# Editing a minibinder against a VOC domain protein

The starting design is a 65-residue minibinder that lays one of its strands alongside a strand of its target, a VOC domain-containing protein from Intestinibaculum porci.

Target sequence: MTEHIVYVHDPKAMKAYYTDKLGFTLLAEREGPRYVLGFENTPIRIVLASRHLATDPKQANEMPSLLLKVKDIHKVYNTMRDRGVVVSDLFELGDMKTFNFADGENHYMACWQR

Starting binder: EFVVFLPLDDGELLPFIGPPPKDGEKITLNFIVVDDDEVKRVRITVEAKKDGKKIIFKLISQIEQ

Predicted structure:
Amino acid sequence: MTEHIVYVHDPKAMKAYYTDKLGFTLLAEREGPRYVLGFENTPIRIVLASRHLATDPKQANEMPSLLLKVKDIHKVYNTMRDRGVVVSDLFELGDMKTFNFADGENHYMACWQR
Amino acid sequence: EFVVFLPLDDGELLPFIGPPPKDGEKITLNFIVVDDDEVKRVRITVEAKKDGKKIIFKLISQIEQ
């Protein structure tokens, strides 16, 4: 299981955005607060934390982008779009499908399926 | 804003979204790639080239952790 910390300005609001709009599941709340989120059966955990908890400003300013494989990309795409999430078009290239989306603080990520 | 796929050193493509780069701009990008049972951390540097209205990315370097 791999944890990825996403540093945000408003952890409580972003927890709600991830669960209500992006289809993540709240798994735990840690001190700080830090919200631990999962998605489907994936080996990733997103940890939402306040930006002021970053010990190095680069951790909050230069976060890597998440590229997340999903089980049913059409279902995820349509659900996020219908909930008002900022999404790209759904692209198909060979046997790969992908779209990009933004979270509630404009961190861009992608879903993909092969 | 739509993004082209970025080439990796094995020919695999990753999706990218971001502001349109300038001609000749070198961009370093960090990704966490989640697959069925693994997570990979990938850092790539690409060079953007404008070809008319298109932007083409050339892989400069790739590092996996």

Binder strand 3 makes backbone hydrogen bonds from N30, I32 and V34 to target S65, L67 and K69. Just beyond, binder D35 and D36 form salt bridges with target K69. Binder F5, L14, P15 and I17 cover a largely hydrophobic target face that includes L67, F91, L93 and Y108, while binder E12 pairs with target R114.

All structures and outcomes here come from computation, and none has been checked by experiment. Each round edits the incumbent, the best design so far, and its edits carry forward only if the variant takes over that role.

## Strand 3 and its flanks

Round 1. Does F2H+F5D+D36M impair binding? Binder F2 has no steady contact, F5 rests on target F91, L93 and T98, and D36 pairs with target K69.

Result: Yes, predicted binding is impaired. H2 stays unengaged, D5 keeps only target F91, and M36 touches target K69 and K71 without a salt bridge. Putting a charge on a greasy patch and losing an ion pair could both contribute.

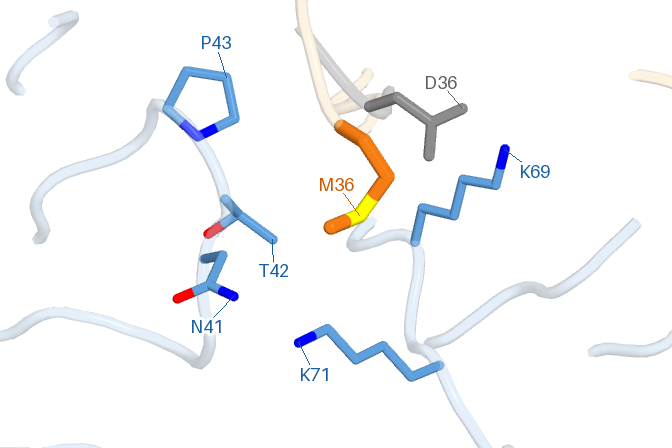
D36M near target K69 and K71, with the old side chain gray, the new one orange and target residues blue. These views use one predicted model apiece and draw its polar contacts as dashes; the description keeps to bonds found in a majority of the models.

Round 2. If the binder carried I32F+V33A+E38D, would binding get stronger? I32 nestles against target H4, P64 and L66. V33 grazes target L67 and W112, and E38 grazes target P43.

Result: No, it is predicted to weaken greatly. The model cannot place the binder reliably. A rigid ring at 32 may crowd the paired strands, though the other edits could share the blame.

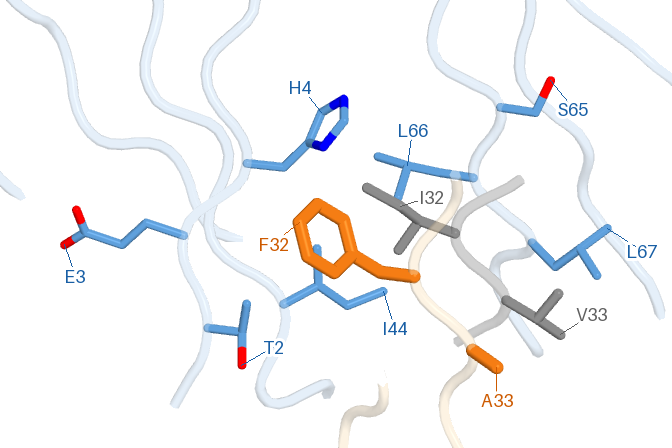
I32F and V33A beside target H4, L66 and L67.

Round 3. What's the likely effect of L14Q+I32S+D37E? L14 leans on target L67, I32 sits by target H4, P64 and L66, and D37 skims target P43.

Result: Likely a large loss in binding. No dependable binding mode emerges. Two hydrophobic contact residues become polar at once, which probably removes much of the reward for burying this surface.

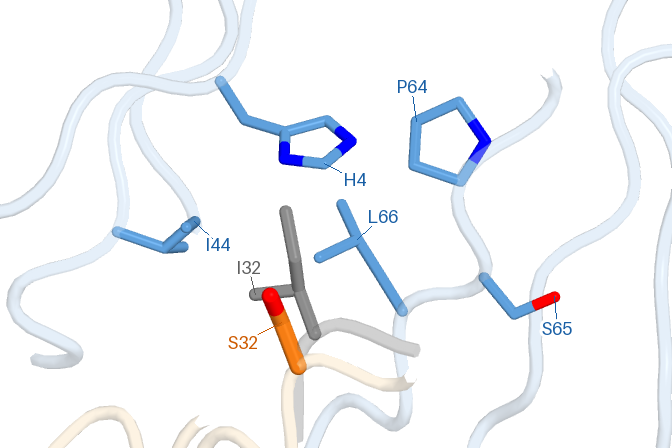
I32S among target H4, P64 and L66.

Round 4. Is F2W+V34A+V39A a neutral change? F2 has no lasting partner. V34 contacts target P43, I44 and L68, and V39 contacts target T2, P43 and I44.

Result: No, it is predicted to be very detrimental. W2 finds no partner either. A34 keeps its backbone bonds but loses target P43, and A39 only brushes target T2 and P43. Strand pairing seems insufficient without side chains large enough to fill the space beside it.

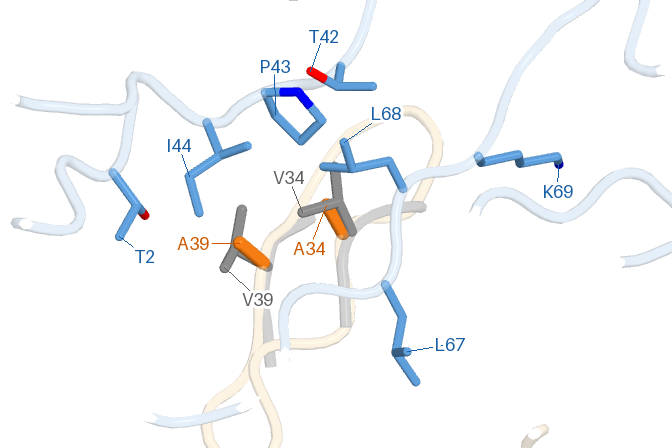
V34A and V39A around target T2, P43, I44 and L68.

Round 5. Should L14Y+F31Y+D37N be kept for affinity maturation? L14 touches target L67, F31 lies over target S65 and L67, and D37 is at the fringe of target P43.

Result: Yes; it seems to boost predicted binding, and all three edits enter the incumbent. The new residues keep the same partners, while binder P15 loses target T98. Tyrosine can cover a leucine while offering its hydroxyl to water, but the contacts do not explain the gain or single out an edit.

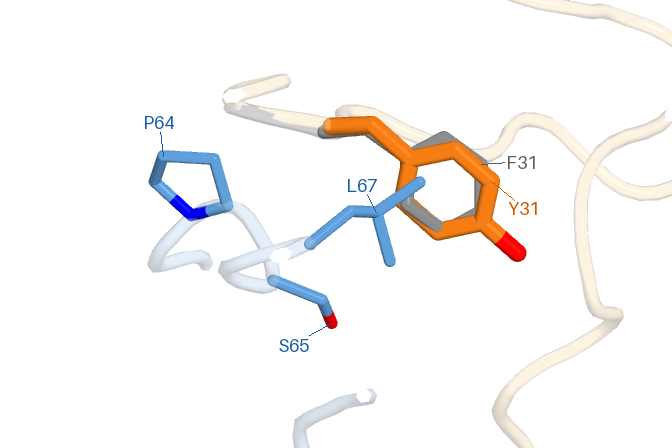
F31Y over target S65 and L67.

## The N-terminal segment and the central strands

Round 6. Does F2Y+F5Y+Y31E impair binding? F2 now makes a backbone hydrogen bond to target N100. F5 touches target F91, L93, M96 and T98, and Y31 covers target S65 and L67.

Result: Yes, modelled binding suffers. Y2 has no steady contact, Y5 merely grazes target N100, and E31 keeps only target L67, which binder Y14 loses. Poorer coverage of the hydrophobic face is a plausible cause.

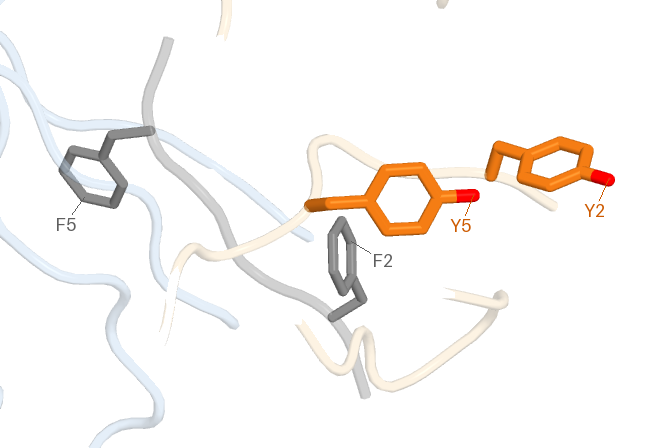
F5Y and F2Y, with the old binder laid onto the new pose and no target residue near enough to draw.

Round 7. If the binder carried V3N+D36E+K58T, would binding get stronger? V3 touches target N100, D36 pairs with target K69, and K58 has no steady contact.

Result: Yes, it is predicted to strengthen, and this becomes the incumbent. N3 meets target F91 and hydrogen-bonds to the backbone of target T98. E36 keeps the salt bridge, binder D35 loses its own, and T58 stays unengaged. The amide at 3 may help anchor the N-terminus, though its effect is not isolated.

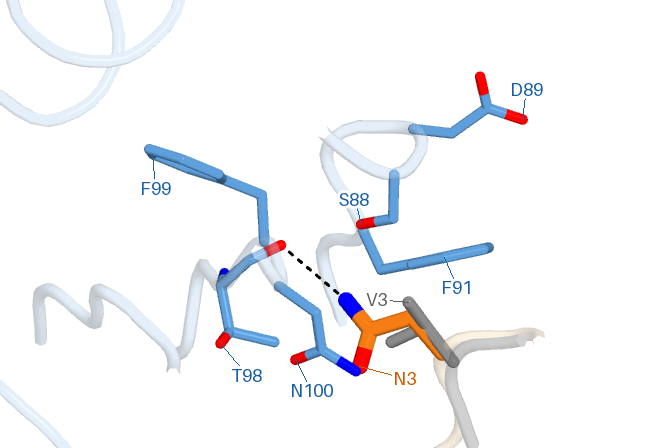
V3N near target F91, T98 and N100.

Round 8. What's the likely effect of P15E+I32Q+V39Y? P15 rests on target L67 and A110, I32 on target H4, P64 and L66, and V39 on target T2, P43 and I44.

Result: Likely a severe loss in binding. The binder's placement becomes uncertain. Three compact nonpolar residues turn charged, polar or bulky, and any of them might disrupt the fit.

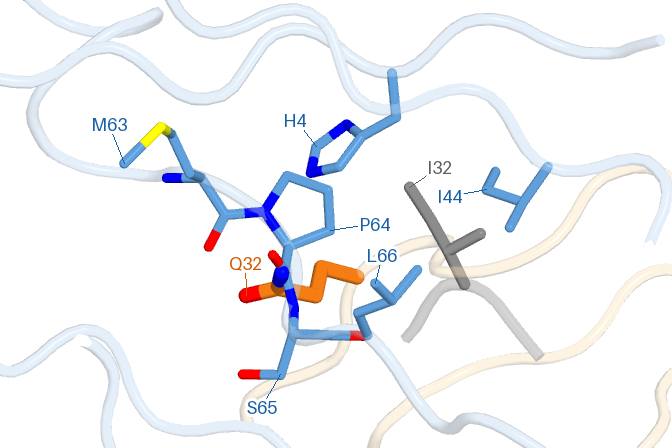
I32Q near target H4, P64 and L66, with the variant laid onto the earlier design's pose.

Round 9. Is Y31A+I32V+E38Y neutral for binding? Y31 spans target S65 and L67, I32 reaches target H4, P64 and L66, and E38 skims target P43.

Result: No, the model finds it highly detrimental. A31 loses target S65, V32 loses target H4, and Y38 remains peripheral. Further off, binder F5 loses target L93 and M96. The backbone bonds at 32 survive, again suggesting that side-chain volume matters.

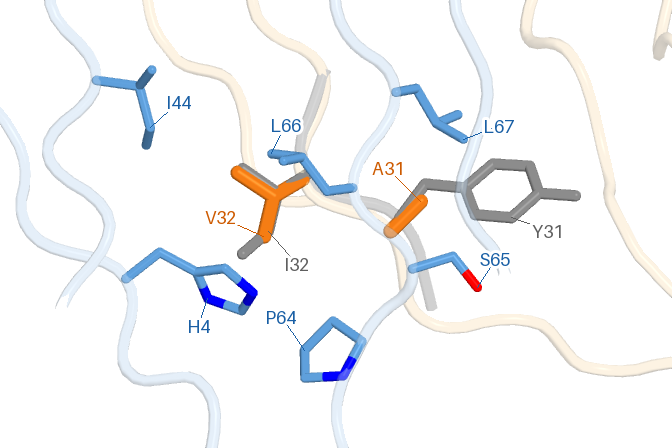
I32V and Y31A beside target H4, S65 and L67.

Round 10. Should N3P+P15A+E36D be kept? N3 engages target F91 and T98, P15 touches target L67 and A110, and E36 pairs with target K69.

Result: No; it seems to undermine predicted binding badly. The binder shifts, P3 makes no steady contact, and A15 only brushes target L67 and N100. D36 retains the salt bridge, so suspicion falls on losing the amide at 3 or the ring at 15.

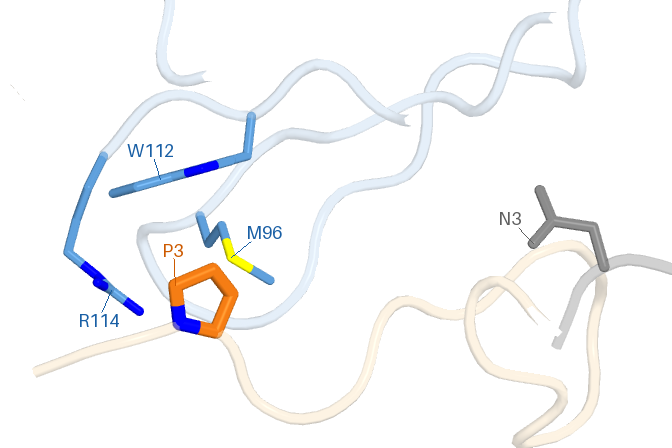
N3P with target M96, W112 and R114, the old binder laid onto the new pose.

Round 11. Does P15W+Y31W+V34Y impair binding? P15 and Y31 both touch target L67, while V34 tucks against target T42, I44 and L68.

Result: Yes, predicted binding is heavily impaired. No trustworthy arrangement of the complex appears. Three larger aromatic side chains may be more than these close-fitting sites can hold.

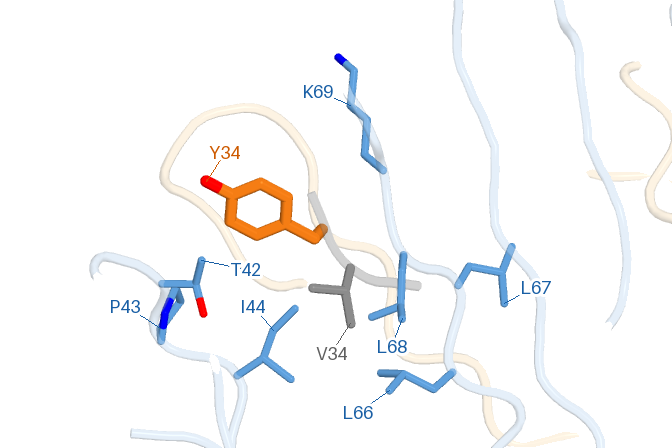
V34Y beside target T42, I44 and L68.

## Strands 1 and 2 and their loops

Round 12. If the binder carried I17L, would binding get stronger? I17 sits against target Y108 and M109.

Result: No, it is expected to weaken instead. L17 keeps both partners and adds target N100, but binder F16 loses its backbone bond to that residue, and binder F5 and L13 lose target M96. Moving the side chain's branch point may unsettle the neighbouring segment.

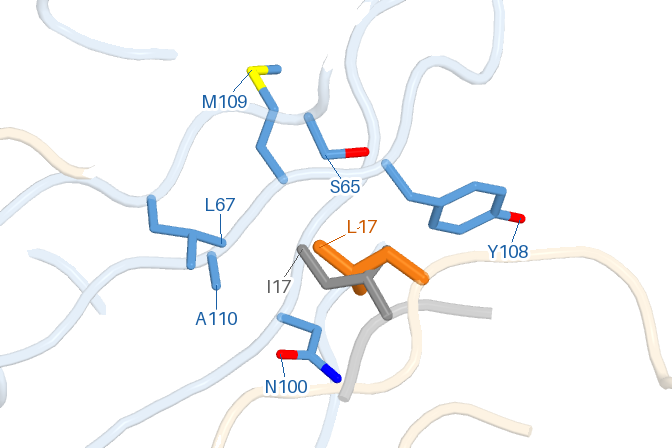
I17L near target N100, Y108 and M109.

Round 13. What's the likely effect of Y14H? Y14 lies against target L67.

Result: Likely a large loss in binding, from a single edit. H14 holds no steady contact, and binder F5 loses target M96. Leucine and tyrosine both reach target L67, so histidine is probably too polar to settle there.

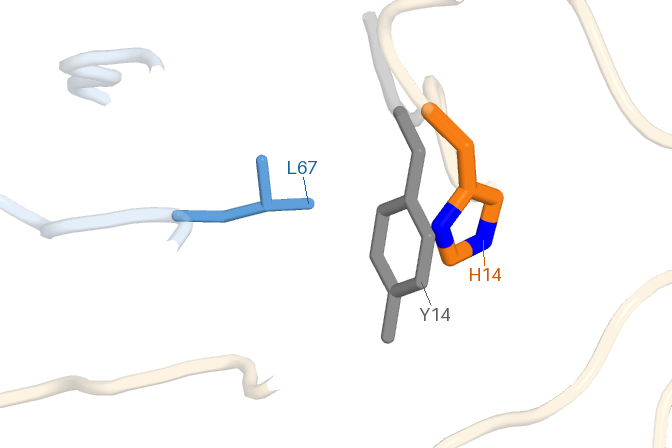
Y14H beside target L67.

Round 14. Is F5L+E12T+E36D a neutral change? F5 touches target F91, E92, L93, M96 and T98. E12 pairs with target R114, and E36 with target K69.

Result: Yes, it is about neutral in the prediction, and the incumbent stays. L5 keeps only target L93 and T12 has no steady partner, while D36 and binder D35 both form salt bridges with target K69. Either the lost contacts matter little or the gains offset them.

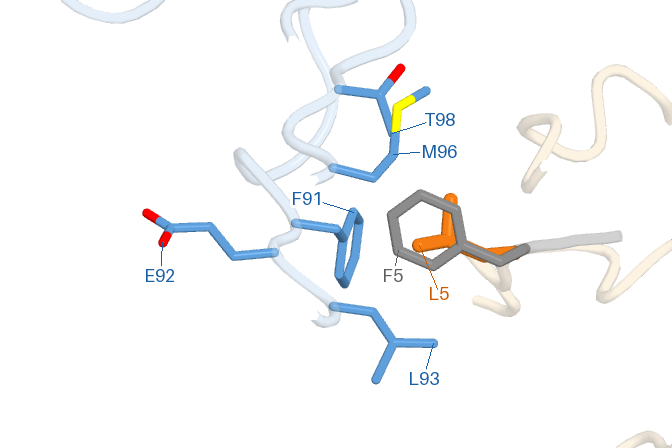
F5L near target F91, L93 and M96.

Round 15. Should E1M+N3L+E36D be kept? E1 touches and hydrogen-bonds to target Y108, N3 engages target F91 and T98, and E36 pairs with target K69.

Result: No; it seems to undermine modelled binding. M1 makes no steady contact, and L3 moves to target N100. D36 behaves as in the neutral round 14, so the lost N-terminal hydrogen bonds are the likelier cause.

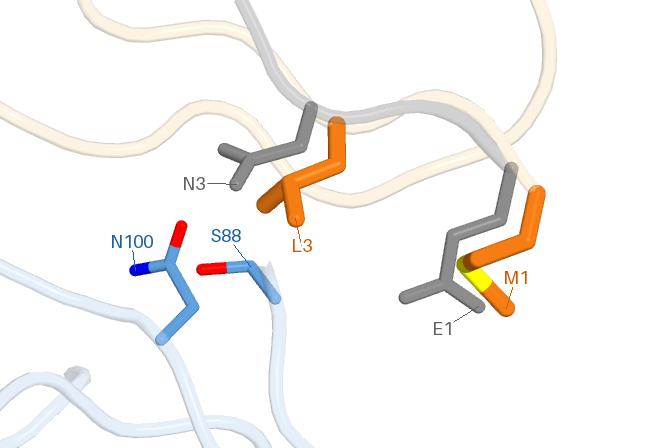
N3L and E1M with target S88 and N100, the old binder laid onto the new pose.

## The sheet edge and the rim

Round 16. Does I32F+E36H+R41H impair binding? I32 contacts target H4, P64 and L66, E36 pairs with target K69, and R41 grazes target H4 and P64.

Result: Yes, predicted binding falls sharply. As in round 2, a variant with F32 cannot be placed with confidence. Crowding is a reasonable guess, and removing the acid at 36 may add to the cost.

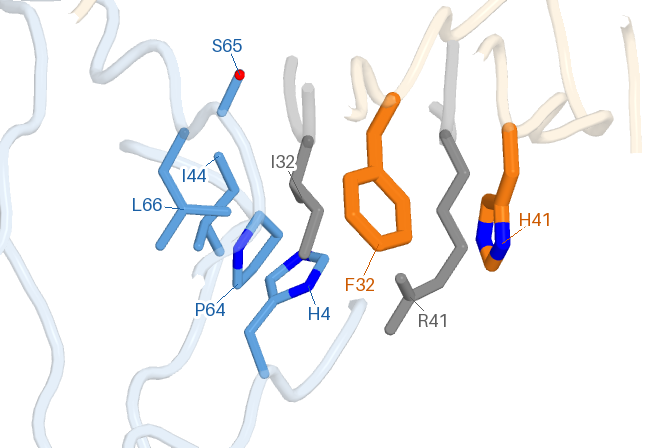
I32F and R41H near target H4, P64 and L66.

Round 17. If the binder carried I17Y+I32R+R41L, would binding get stronger? I17 touches target Y108 and M109. I32 sits by target H4, P64 and L66, with R41 at the edge of that site.

Result: No, it is expected to be far weaker. The model settles on no reliable complex. Arginine at 32 would put a long, charged side chain in a mostly nonpolar site, though the other edits may also hurt.

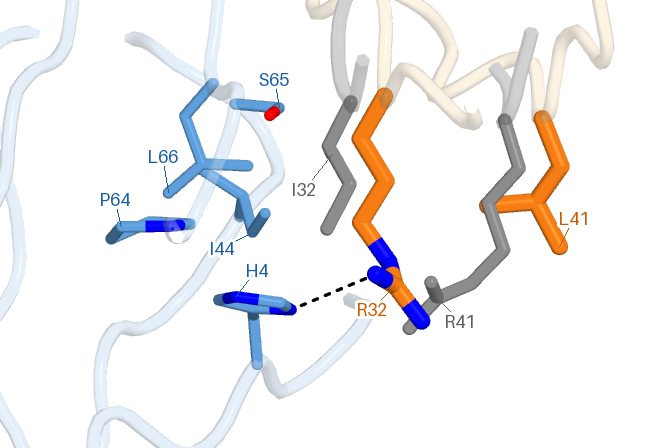
I32R and R41L near target H4, P64 and L66.

Round 18. What's the likely effect of E12K? E12 forms a salt bridge with target R114.

Result: Likely a gain in binding, and this becomes the incumbent. K12 lies against target R114, and binder L13 gains a backbone hydrogen bond to it. Binder Y14 picks up target W112 and binder P15 picks up target M96, contacts that binder V33 and L13 respectively give up. Despite the like charges, strand 2 appears to seat better, which fits round 14's hint that this salt bridge is dispensable.

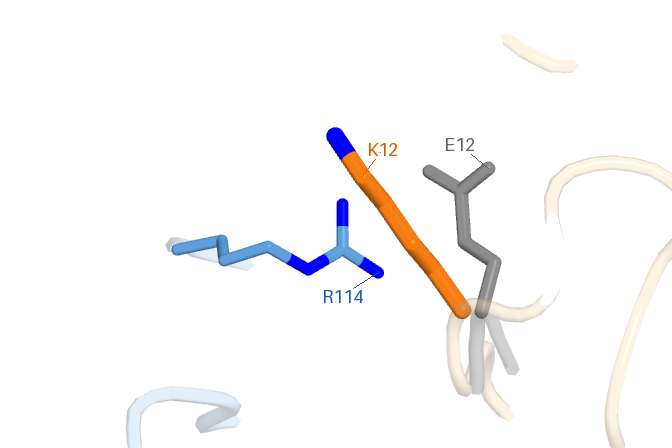
E12K beside target R114.

Round 19. Is E1K+I17R+N30P neutral for binding? E1 touches target Y108, and I17 now contacts target L67, Y108, M109 and A110. N30 meets target P64 and makes a backbone bond to target S65.

Result: No, it is predicted to be strongly detrimental. K1 disengages, R17 keeps only target Y108, adding a hydrogen bond, and binder N3 and F5 lose target F91. P30 preserves the old contacts, so the new positive charges at 1 and 17 are the likelier problem.

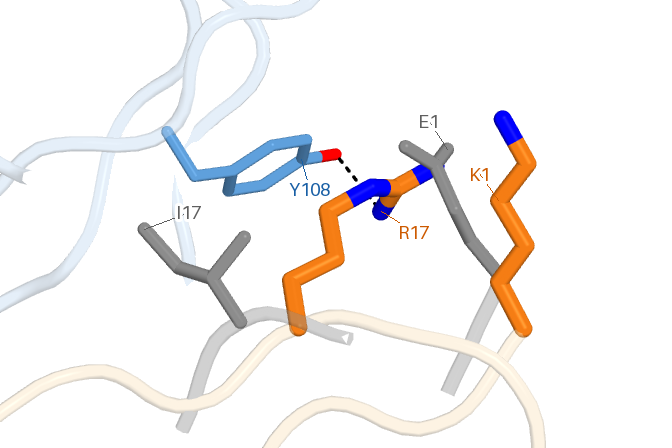
I17R and E1K with target Y108, the old binder laid onto the new pose.

## What this target wants

The best design overall comes from round 18 and carries V3N+E12K+L14Y+F31Y+D36E+D37N+K58T. Its interface is modelled with confidence, and its predicted binding is far better than the starting design's.

Final binder: EFNVFLPLDDGKLYPFIGPPPKDGEKITLNYIVVDENEVKRVRITVEAKKDGKKIIFTLISQIEQ

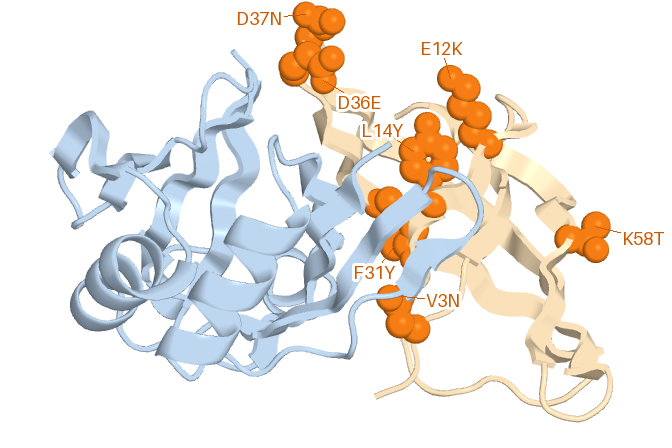
The final complex, with the target pale blue, the binder pale orange and side chains that differ from the start as orange spheres.

The predictions favor a binder strand paired with target S65 to K69 and backed by medium-sized, branched hydrophobic residues: I32 against target H4, P64 and L66, and V34 and V39 around target I44. Every variant that replaces I32 fares far worse, although each also carries other edits.

On the neighbouring face, they favor binder Y31 over target L67, tyrosine at 14, proline at 15 and isoleucine at 17. Binder F5 covers target F91, L93 and M96, though leucine appears tolerable in one combination. Around the rim, they favor binder E1 near target Y108, N3 near target F91, either acid at 36 for target K69, and lysine over glutamate at 12.

The models argue against histidine at 14 and leucine at 17, each tested alone. Combined edits also warn against shrinking or enlarging the valines and isoleucine at the sheet edge, and against placing charges on the hydrophobic face.